A tryptophan on a beta strand is the most distinctive residue of this site, which also takes in a helical face and a short loop. The target is an ABM domain-containing protein from a Dehalococcoidia bacterium, and the binder is a nanobody. All structures are modelled, and every effect on binding is a computational judgement of the predicted interface, with nothing measured.

Target sequence: MPTTLWRLKVAADKQAEFERLTSQLVRDVAENEPESIFEYRRGVEDPLTYVLFLSFDDEQAFQRYSTADYHTGASGQIMECLAEAPVPDELERF

Starting nanobody: QVQLQESGGGLVQPGGSLRLSCAASGTDYPILLLGWYRQAPGKERELVASITYNGIINYAESVEGRFTISRDNVKNTLYLQMNSLKPEDTAMYYCRDTIRRSWGQGTQVTVSS

This is the structural model for those sequences.
Amino acid sequence: MPTTLWRLKVAADKQAEFERLTSQLVRDVAENEPESIFEYRRGVEDPLTYVLFLSFDDEQAFQRYSTADYHTGASGQIMECLAEAPVPDELERF
Amino acid sequence: QVQLQESGGGLVQPGGSLRLSCAASGTDYPILLLGWYRQAPGKERELVASITYNGIINYAESVEGRFTISRDNVKNTLYLQMNSLKPEDTAMYYCRDTIRRSWGQGTQVTVSS
């Protein structure tokens, strides 16, 4: 069950575009991978800091997501909104 | 499926330098986040440095100031310039497409007098 927590730091002038792009990506993931968990949260004390929690049923579901046009198109634009390279933590179910 | 091939590892004395390369192939899309990871014997794999397609960089504290990550988006190649090498830098070094979670086979770096 591929599971990752991403930490993201968004450039101040890109926050509205980041939220627009990530909101659409969430809808696209829900449509294409309805059994996945794919959620963003914004920091309360630092609203330019975000986390993404993603989890897919299996490696096959993750590979569909990671190579899909809706993801690869959106993820490039989302990357351009960041002030820092995003940081992953790989997780597993306990 | 993206393929990643590392090269440039070897044996070097403390204080020496090495330049690692990673050639990426097998994808029509930009690789948005490339990273170097390393694994010393008996330890967990750890992030060394990462770089986004548009050049935003992150370094582990243990290597900052000594290592320089770069990429050539035309050649689809990732680089790691390693200077002032220490025995604790001895590890297998892996290239990763971090978004797709794909690993290369690794290249050994050994820093020993």
């Amino acid at each position: 069950m591929p599971t990752t927590l991403w930490r993201l730091k968004v450039a101040a002038d890109k926050q509205a575009e980041f939220e627009r792009l990530t909101s659409q990506l969430v809808r696209d993931v829900a449509e294409n991978e309805p059994e996945s968990i794919f959620e963003y949260r914004r920091g309360v004390e630092d609203p330019l800091t975000y986390v993404l929690f993603l989890s897919f049923d299996d490696e096959q579901a993750f590979q569909r997501y990671s190579t899909a046009d809706y993801h690869t198109g959106a993820s490039g634009q989302i990357m351009e909104c960041l002030a820092e390279a995003p940081v992953p933590d790989e997780l597993e179910r306990f | 499926q993206v393929q990643l091939q590392e090269s440039g590892g070897g044996l070097v004395q403390p204080g020496g330098s090495l330049r690692l390369s990673c050639a990426a192939s097998g994808t029509d899309y930009p690789i948005l986040l490339l990273g170097w990871y390393r694994q010393a014997p008996g330890k967990e794999r750890e992030l060394v440095a990462s770089i986004t397609y548009n050049g935003i960089i992150n370094y582990a504290e243990s290597v900052e100031g000594r290592f320089t990550i770069s990429r050539d988006n035309v050649k689809n190649t990732l680089y790691l310039q390693m200077n002032s090498l220490k025995p604790e830098d001895t590890a297998m070094y892996y290239c990763r497409d971090t978004i797709r979670r794909s690993w290369g086979q690794g290249t050994q770096v050994t820093v020993s007098s």

Numbering is sequential along each chain, without an antibody scheme. Edited residues are always the nanobody's, and the residues they contact are the target's.

## Variant 1: positions 29 and 56

With Tyr29 to Phe in CDR1 and Ile56 to Met in CDR2, the variant outperforms the start in silico by a wide margin and becomes the running best. Phe29 stays against target Thr72 but lacks the hydroxyl that bonded to Asp69. Met56 covers the same Leu82–Ala85 loop as isoleucine. Its flexible chain may fit better, though the contacts don't explain the gain.

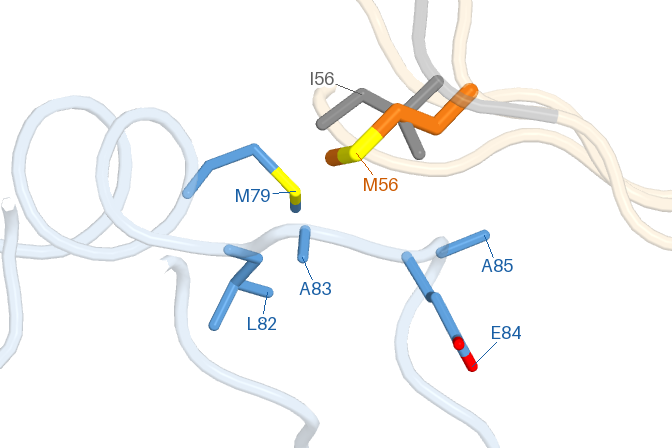
Ile56 to Met beside target Leu82–Ala85, with the old side chain gray, the new one orange and target residues blue. Only one of the repeated predictions is pictured each time, with dashes for its possible hydrogen bonds; some don't hold up in repeat predictions, and the text doesn't count them.

## Variant 2: positions 32 and 58

Leu32 to Glu (CDR1) with Asn58 to Leu (CDR2) is predicted to be advantageous, and both carry forward. Leucine rested on target Ser75 and Gly76, whereas glutamate hydrogen-bonds to Ser75, plausibly a better match for a hydroxyl. Position 58 only grazes the target either way. Nanobody Arg100 also gains a bond to the Ser66 backbone.

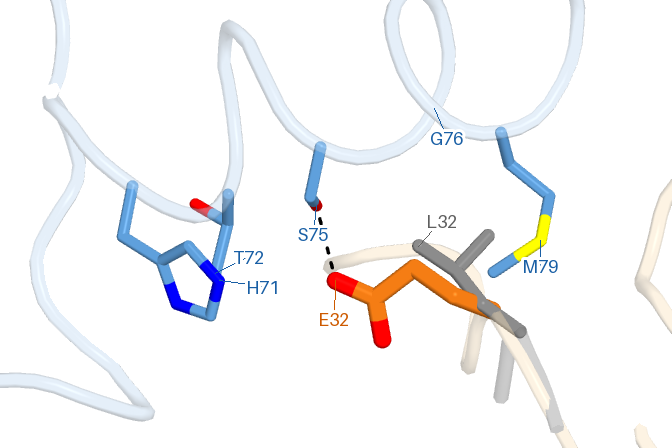
Leu32 to Glu near target Ser75, Gly76 and Met79.

## Variant 3: positions 32 and 56

Glu32 to Trp plus Met56 to Tyr heavily underperforms the running best in silico. Trp32 meets target Gly76 and forfeits the Ser75 bond. Met56 had reached Met79 and the whole Leu82–Ala85 stretch, while tyrosine touches only Glu84. The nanobody shifts and Arg100 loses its hydrogen bonds, suggesting that one or both rings fit poorly.

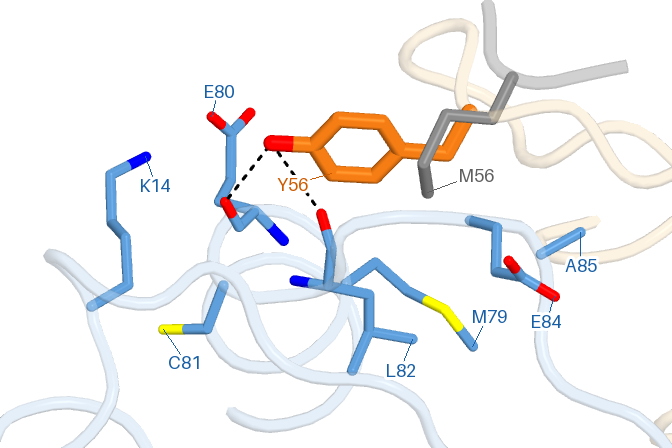
Met56 to Tyr near target Met79, Leu82, Glu84 and Ala85.

## Variant 4: positions 54 and 56

Pairing Asn54 to Arg with Met56 to Tyr, both in CDR2, is predicted to be very damaging. Asn54 lay against target Glu80. Arginine bonds to that residue's backbone but brings its positive charge near Lys14, a likely repulsion. Tyr56 again covers less than methionine, missing Met79 and Leu82.

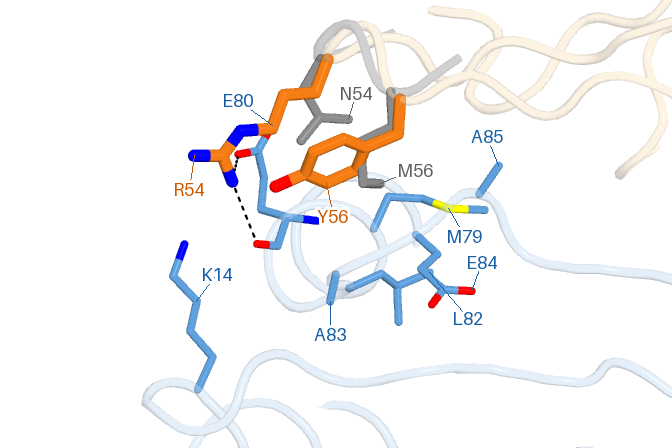
Asn54 to Arg and Met56 to Tyr, with target Lys14, Glu80 and Leu82–Ala85.

## Variant 5: positions 32 and 100

Glu32 to His and, in CDR3, Arg100 to Tyr together underperform badly in silico. His32 trades the target Ser75 bond for contact with Gly76 and Met79. Tyr100 lies against Ser66, His71 and Thr72, without arginine's bonds to Gln63 and Ser66. The added packing apparently cannot replace those polar links.

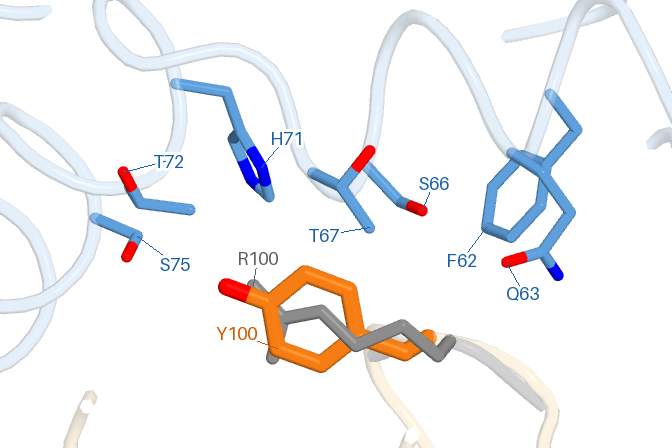
Arg100 to Tyr among target Gln63, Ser66, His71 and Thr72.

## Variant 6: positions 32 and 100

The prediction for Glu32 to Thr with Arg100 to Leu is severe damage. Threonine still bonds to target Ser75, though it packs less closely there. Leu100 touches Ser66 but loses both of arginine's hydrogen bonds. Keeping the Ser75 bond is evidently not enough.

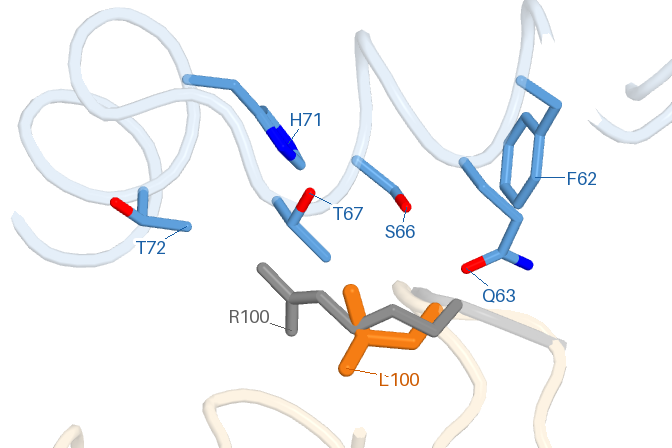
Arg100 to Leu beside target Gln63 and Ser66.

## Variant 7: positions 100 and 101

Arg100 to Thr combined with Arg101 to Ser underperforms sharply in silico. Thr100 keeps its backbone bond to target Gln63 but drops the bond to Ser66. Ser101 retains only Phe62, giving up Pro2 and a salt bridge to Glu90. Both short side chains seem to shed contacts without adding any, and nanobody Glu32 also loses its Ser75 bond.

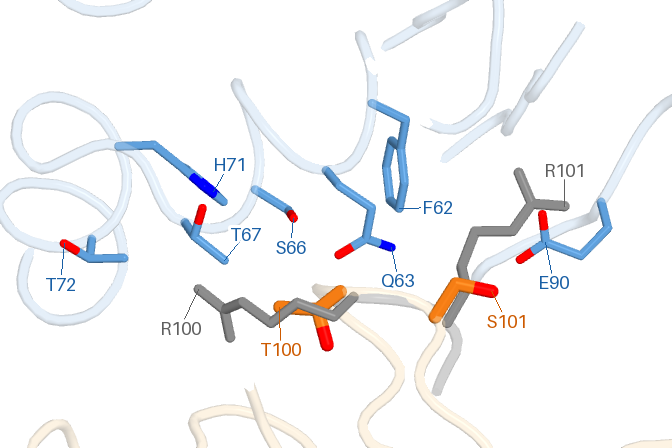
Arg100 to Thr and Arg101 to Ser, with target Phe62, Gln63, Ser66 and Glu90.

## Variant 8: positions 53 and 54

In CDR2, Tyr53 to Leu and Asn54 to Lys are predicted to be damaging, though less drastically. Neither residue at 53 makes steady contact in this pose. Lys54 stays against target Glu80 and adds a bond to its backbone, so the contacts leave the decline unexplained.

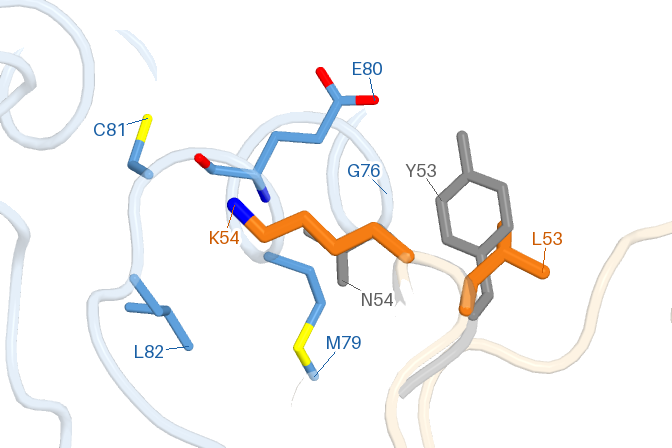
Tyr53 to Leu and Asn54 to Lys near target Met79 and Glu80.

## Variant 9: positions 32 and 100

A variant carrying Glu32 to Arg and Arg100 to Lys greatly underperforms in silico. Arg32 bonds to the backbone of target Thr72 instead of to Ser75. Lys100 keeps the charge but only brushes Phe62, Gln63 and Ser66, hinting that arginine's shape and multiple hydrogen-bond donors matter. Nanobody Phe29 also leaves Thr67 and Thr72.

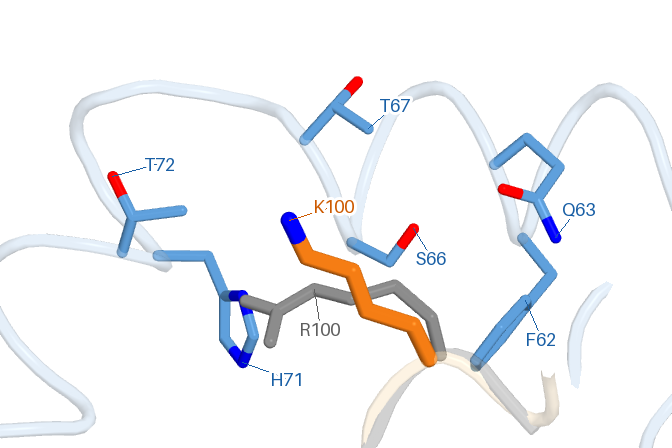
Arg100 to Lys near target Phe62, Gln63 and Ser66.

## Variant 10: positions 98 and 101

Thr98 to Phe with Arg101 to Asn, both in CDR3, outperforms in silico and becomes the running best. Threonine touched target Pro88, whereas phenylalanine meets Trp6, a natural aromatic partner. Asn101 gives up the Glu90 salt bridge, stays on Phe62 and hydrogen-bonds to Glu59 and Gln63. Elsewhere in the nanobody, framework Leu47 reaches Pro88 and Tyr53 engages Met79 and Glu80, while Phe29 disengages. Either edit, or both, could account for the gain.

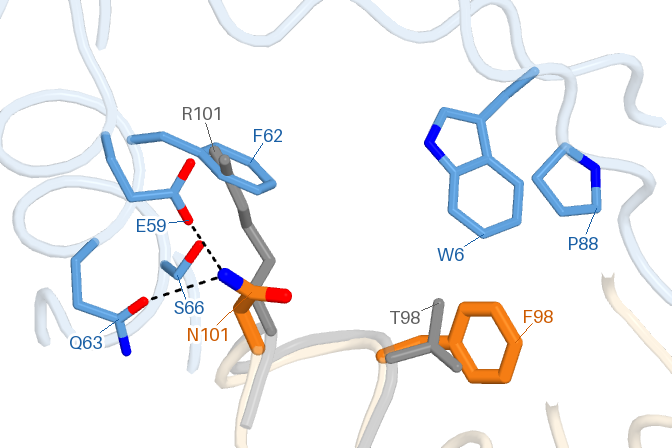
Thr98 to Phe and Arg101 to Asn near target Trp6, Glu59 and Gln63, with the old binder laid onto the new pose.

## Variant 11: positions 56 and 100

Met56 to Ser alongside Arg100 to Lys is predicted to be highly damaging. The model finds no reliable pose, so new contacts cannot be read. Serine is probably too small to replace methionine across target Leu82–Ala85, but the loss of arginine, whose backbone bonded to Gln63, may contribute too.

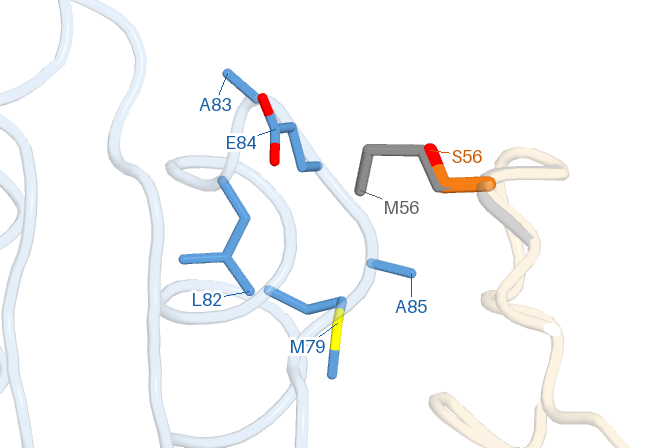
Met56 to Ser near target Leu82–Ala85, with the variant laid onto the earlier pose.

## Variant 12: positions 98 and 101

Phe98 to Glu with Asn101 to Gln underperforms the running best in silico. Glutamate scarcely meets target Trp6, and a carboxylate is an unlikely match for that ring. The longer Gln101 keeps Phe62 and reaches Thr4 and Glu90, but abandons the bonds to Glu59 and Gln63.

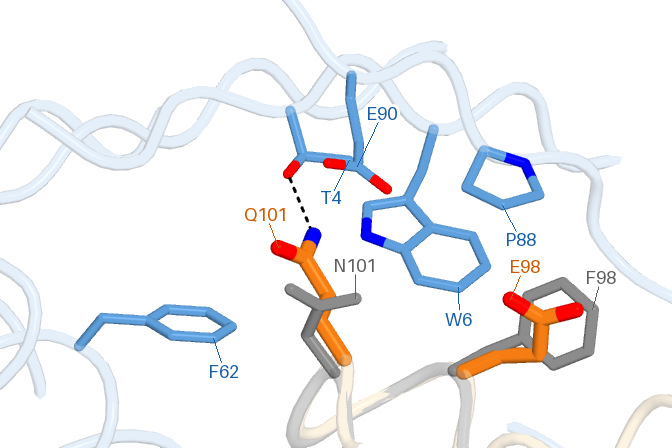
Phe98 to Glu and Asn101 to Gln near target Thr4, Trp6 and Glu90, with the old binder laid onto the new pose.

## Variant 13: positions 53 and 56

For Tyr53 to His plus Met56 to Tyr, the predicted damage is large, and the placement becomes uncertain. Tyr53 had lain against target Met79 and bonded to Glu80, which the shorter histidine may not reach. Tyrosine again replaces methionine on the Leu82–Ala85 loop and remains a suspect, although it is never tested alone.

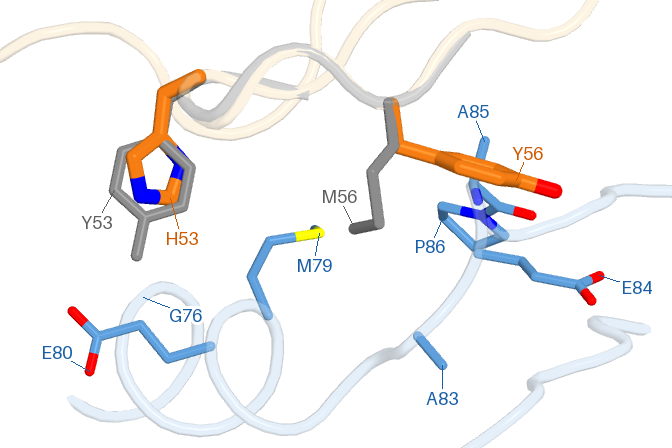
Tyr53 to His and Met56 to Tyr near target Met79, Glu80 and Ala83–Ala85, with the variant laid onto the earlier pose.

## Variant 14: positions 96 and 101

Making Arg96 to Asn and Asn101 to Ser in CDR3 gives a variant that severely underperforms in silico. No dependable pose emerges. Neutral asparagine cannot reproduce Arg96's salt bridge to target Glu90, and serine may be too short to link Glu59 and Gln63.

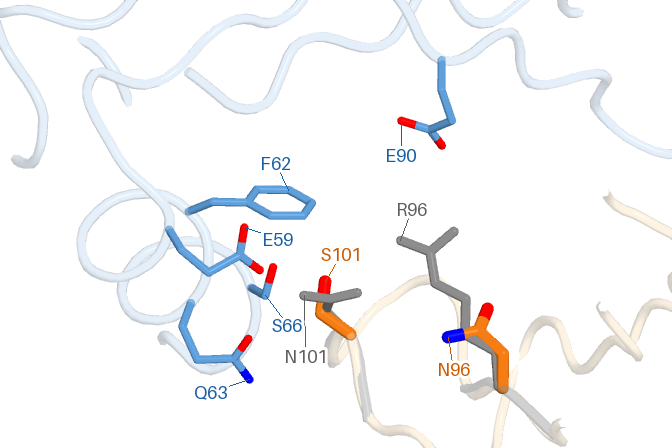
Arg96 to Asn and Asn101 to Ser near target Glu59, Gln63 and Glu90, with the variant laid onto the earlier pose.

## Variant 15: positions 96 and 101

Arg96 to Leu with Asn101 to Pro is predicted to be strongly damaging, and the docking is again unresolved. Leucine offers target Glu90 no countercharge. Proline lacks the amide side chain that served Glu59 and Gln63, and could also distort CDR3.

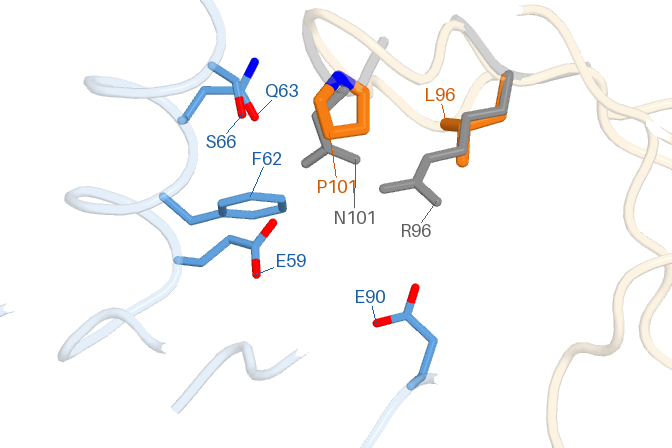
Arg96 to Leu and Asn101 to Pro near target Glu59, Gln63 and Glu90, with the variant laid onto the earlier pose.

## Variant 16: positions 33 and 52

Leu33 to Tyr (CDR1) and Thr52 to Leu (CDR2) are predicted to be tolerated, about level with the running best, which stays unchanged. Tyr33 keeps target Trp6 and Pro86, adding Ala85 and a bond to the Pro86 backbone. Leu52 extends from Met79 to Ala85 and Pro86. These gains may be offset as nanobody Glu32 and Tyr53 lose their bonds to Ser75 and Glu80.

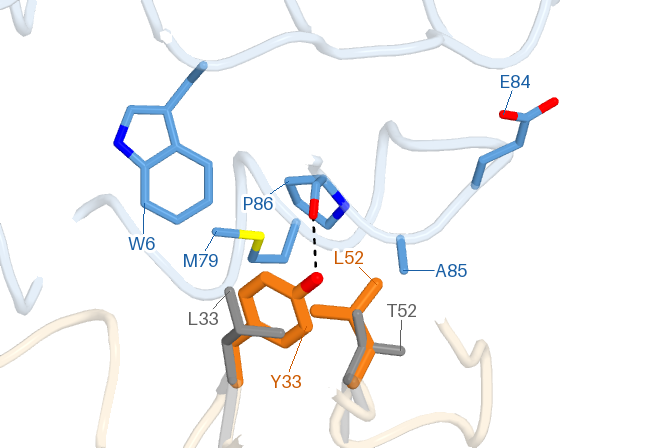
Leu33 to Tyr and Thr52 to Leu near target Trp6, Met79, Ala85 and Pro86.

## Variant 17: positions 53 and 99

Tyr53 to Ser together with Ile99 to Phe in CDR3 underperforms markedly in silico. Serine loses tyrosine's hold on target Met79 and Glu80. Phe99 keeps Ser75 but swaps Thr72 for His71 and Met79. Its bulk may nudge CDR3, since Asn101 also loses its Gln63 bond.

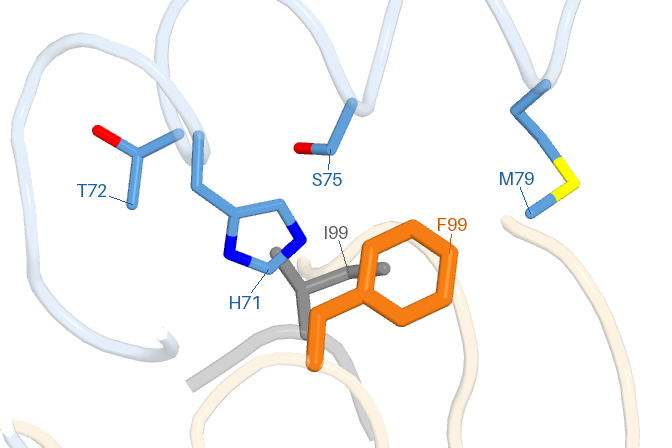
Ile99 to Phe among target His71, Thr72, Ser75 and Met79.

## Variant 18: positions 99 and 101

Ile99 to Thr with Asn101 to Lys is predicted to be deeply damaging, with no trustworthy pose. Threonine offers less nonpolar surface than isoleucine presented to target Thr72 and Ser75. Lysine could pair with Glu59 in principle, but may be too long to mimic asparagine's bonds there and at Gln63.

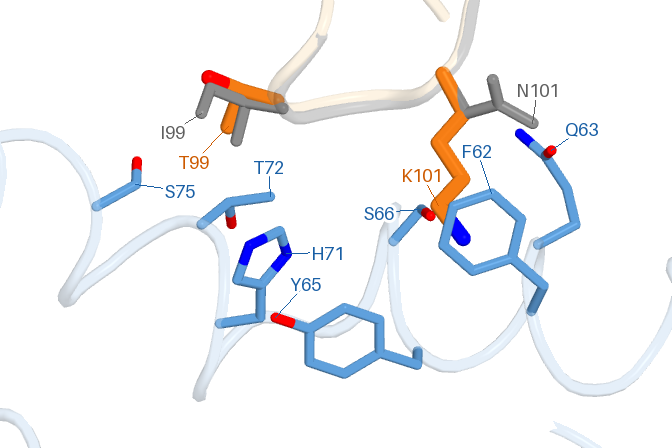
Ile99 to Thr and Asn101 to Lys near target Gln63, Thr72 and Ser75, with the variant laid onto the earlier pose.

## The resulting design

Variant 10 is the overall best. It far outperforms the start in silico and has a confidently predicted interface. It carries Tyr29 to Phe, Leu32 to Glu, Ile56 to Met, Asn58 to Leu, Thr98 to Phe and Arg101 to Asn.

Final nanobody: QVQLQESGGGLVQPGGSLRLSCAASGTDFPIELLGWYRQAPGKERELVASITYNGMILYAESVEGRFTISRDNVKNTLYLQMNSLKPEDTAMYYCRDFIRNSWGQGTQVTVSS

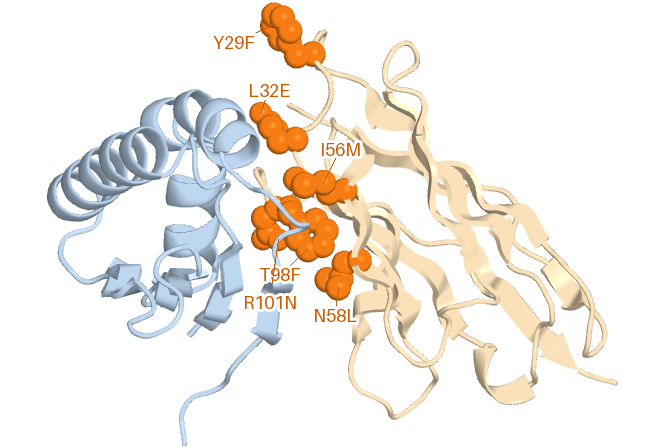
The final complex, with the target pale blue, the binder pale orange and side chains that differ from the start as orange spheres.

## What the predictions favor

Because edits came in pairs, individual preferences are inferences. The predictions favor nonpolar cover for target Trp6, from nanobody Phe98 and Leu33, and flexible Met56 along the Leu82–Ala85 loop. On the helical face they favor Ile99 against Thr72 and Ser75, and Tyr53 against Met79 and Glu80.

The preferred polar links are nanobody Glu32 to target Ser75, Arg96 to Glu90, and a compact amide at 101 to Glu59 and Gln63. Arginine is also favored at 100, although only its backbone bond remains in the final model. Positions 33 and 52 accept larger side chains without a predicted gain.

The models argue against tyrosine or serine at 56, positive charge at 54, smaller residues at 53, an acid at 98 facing Trp6, and removing the charge at 96.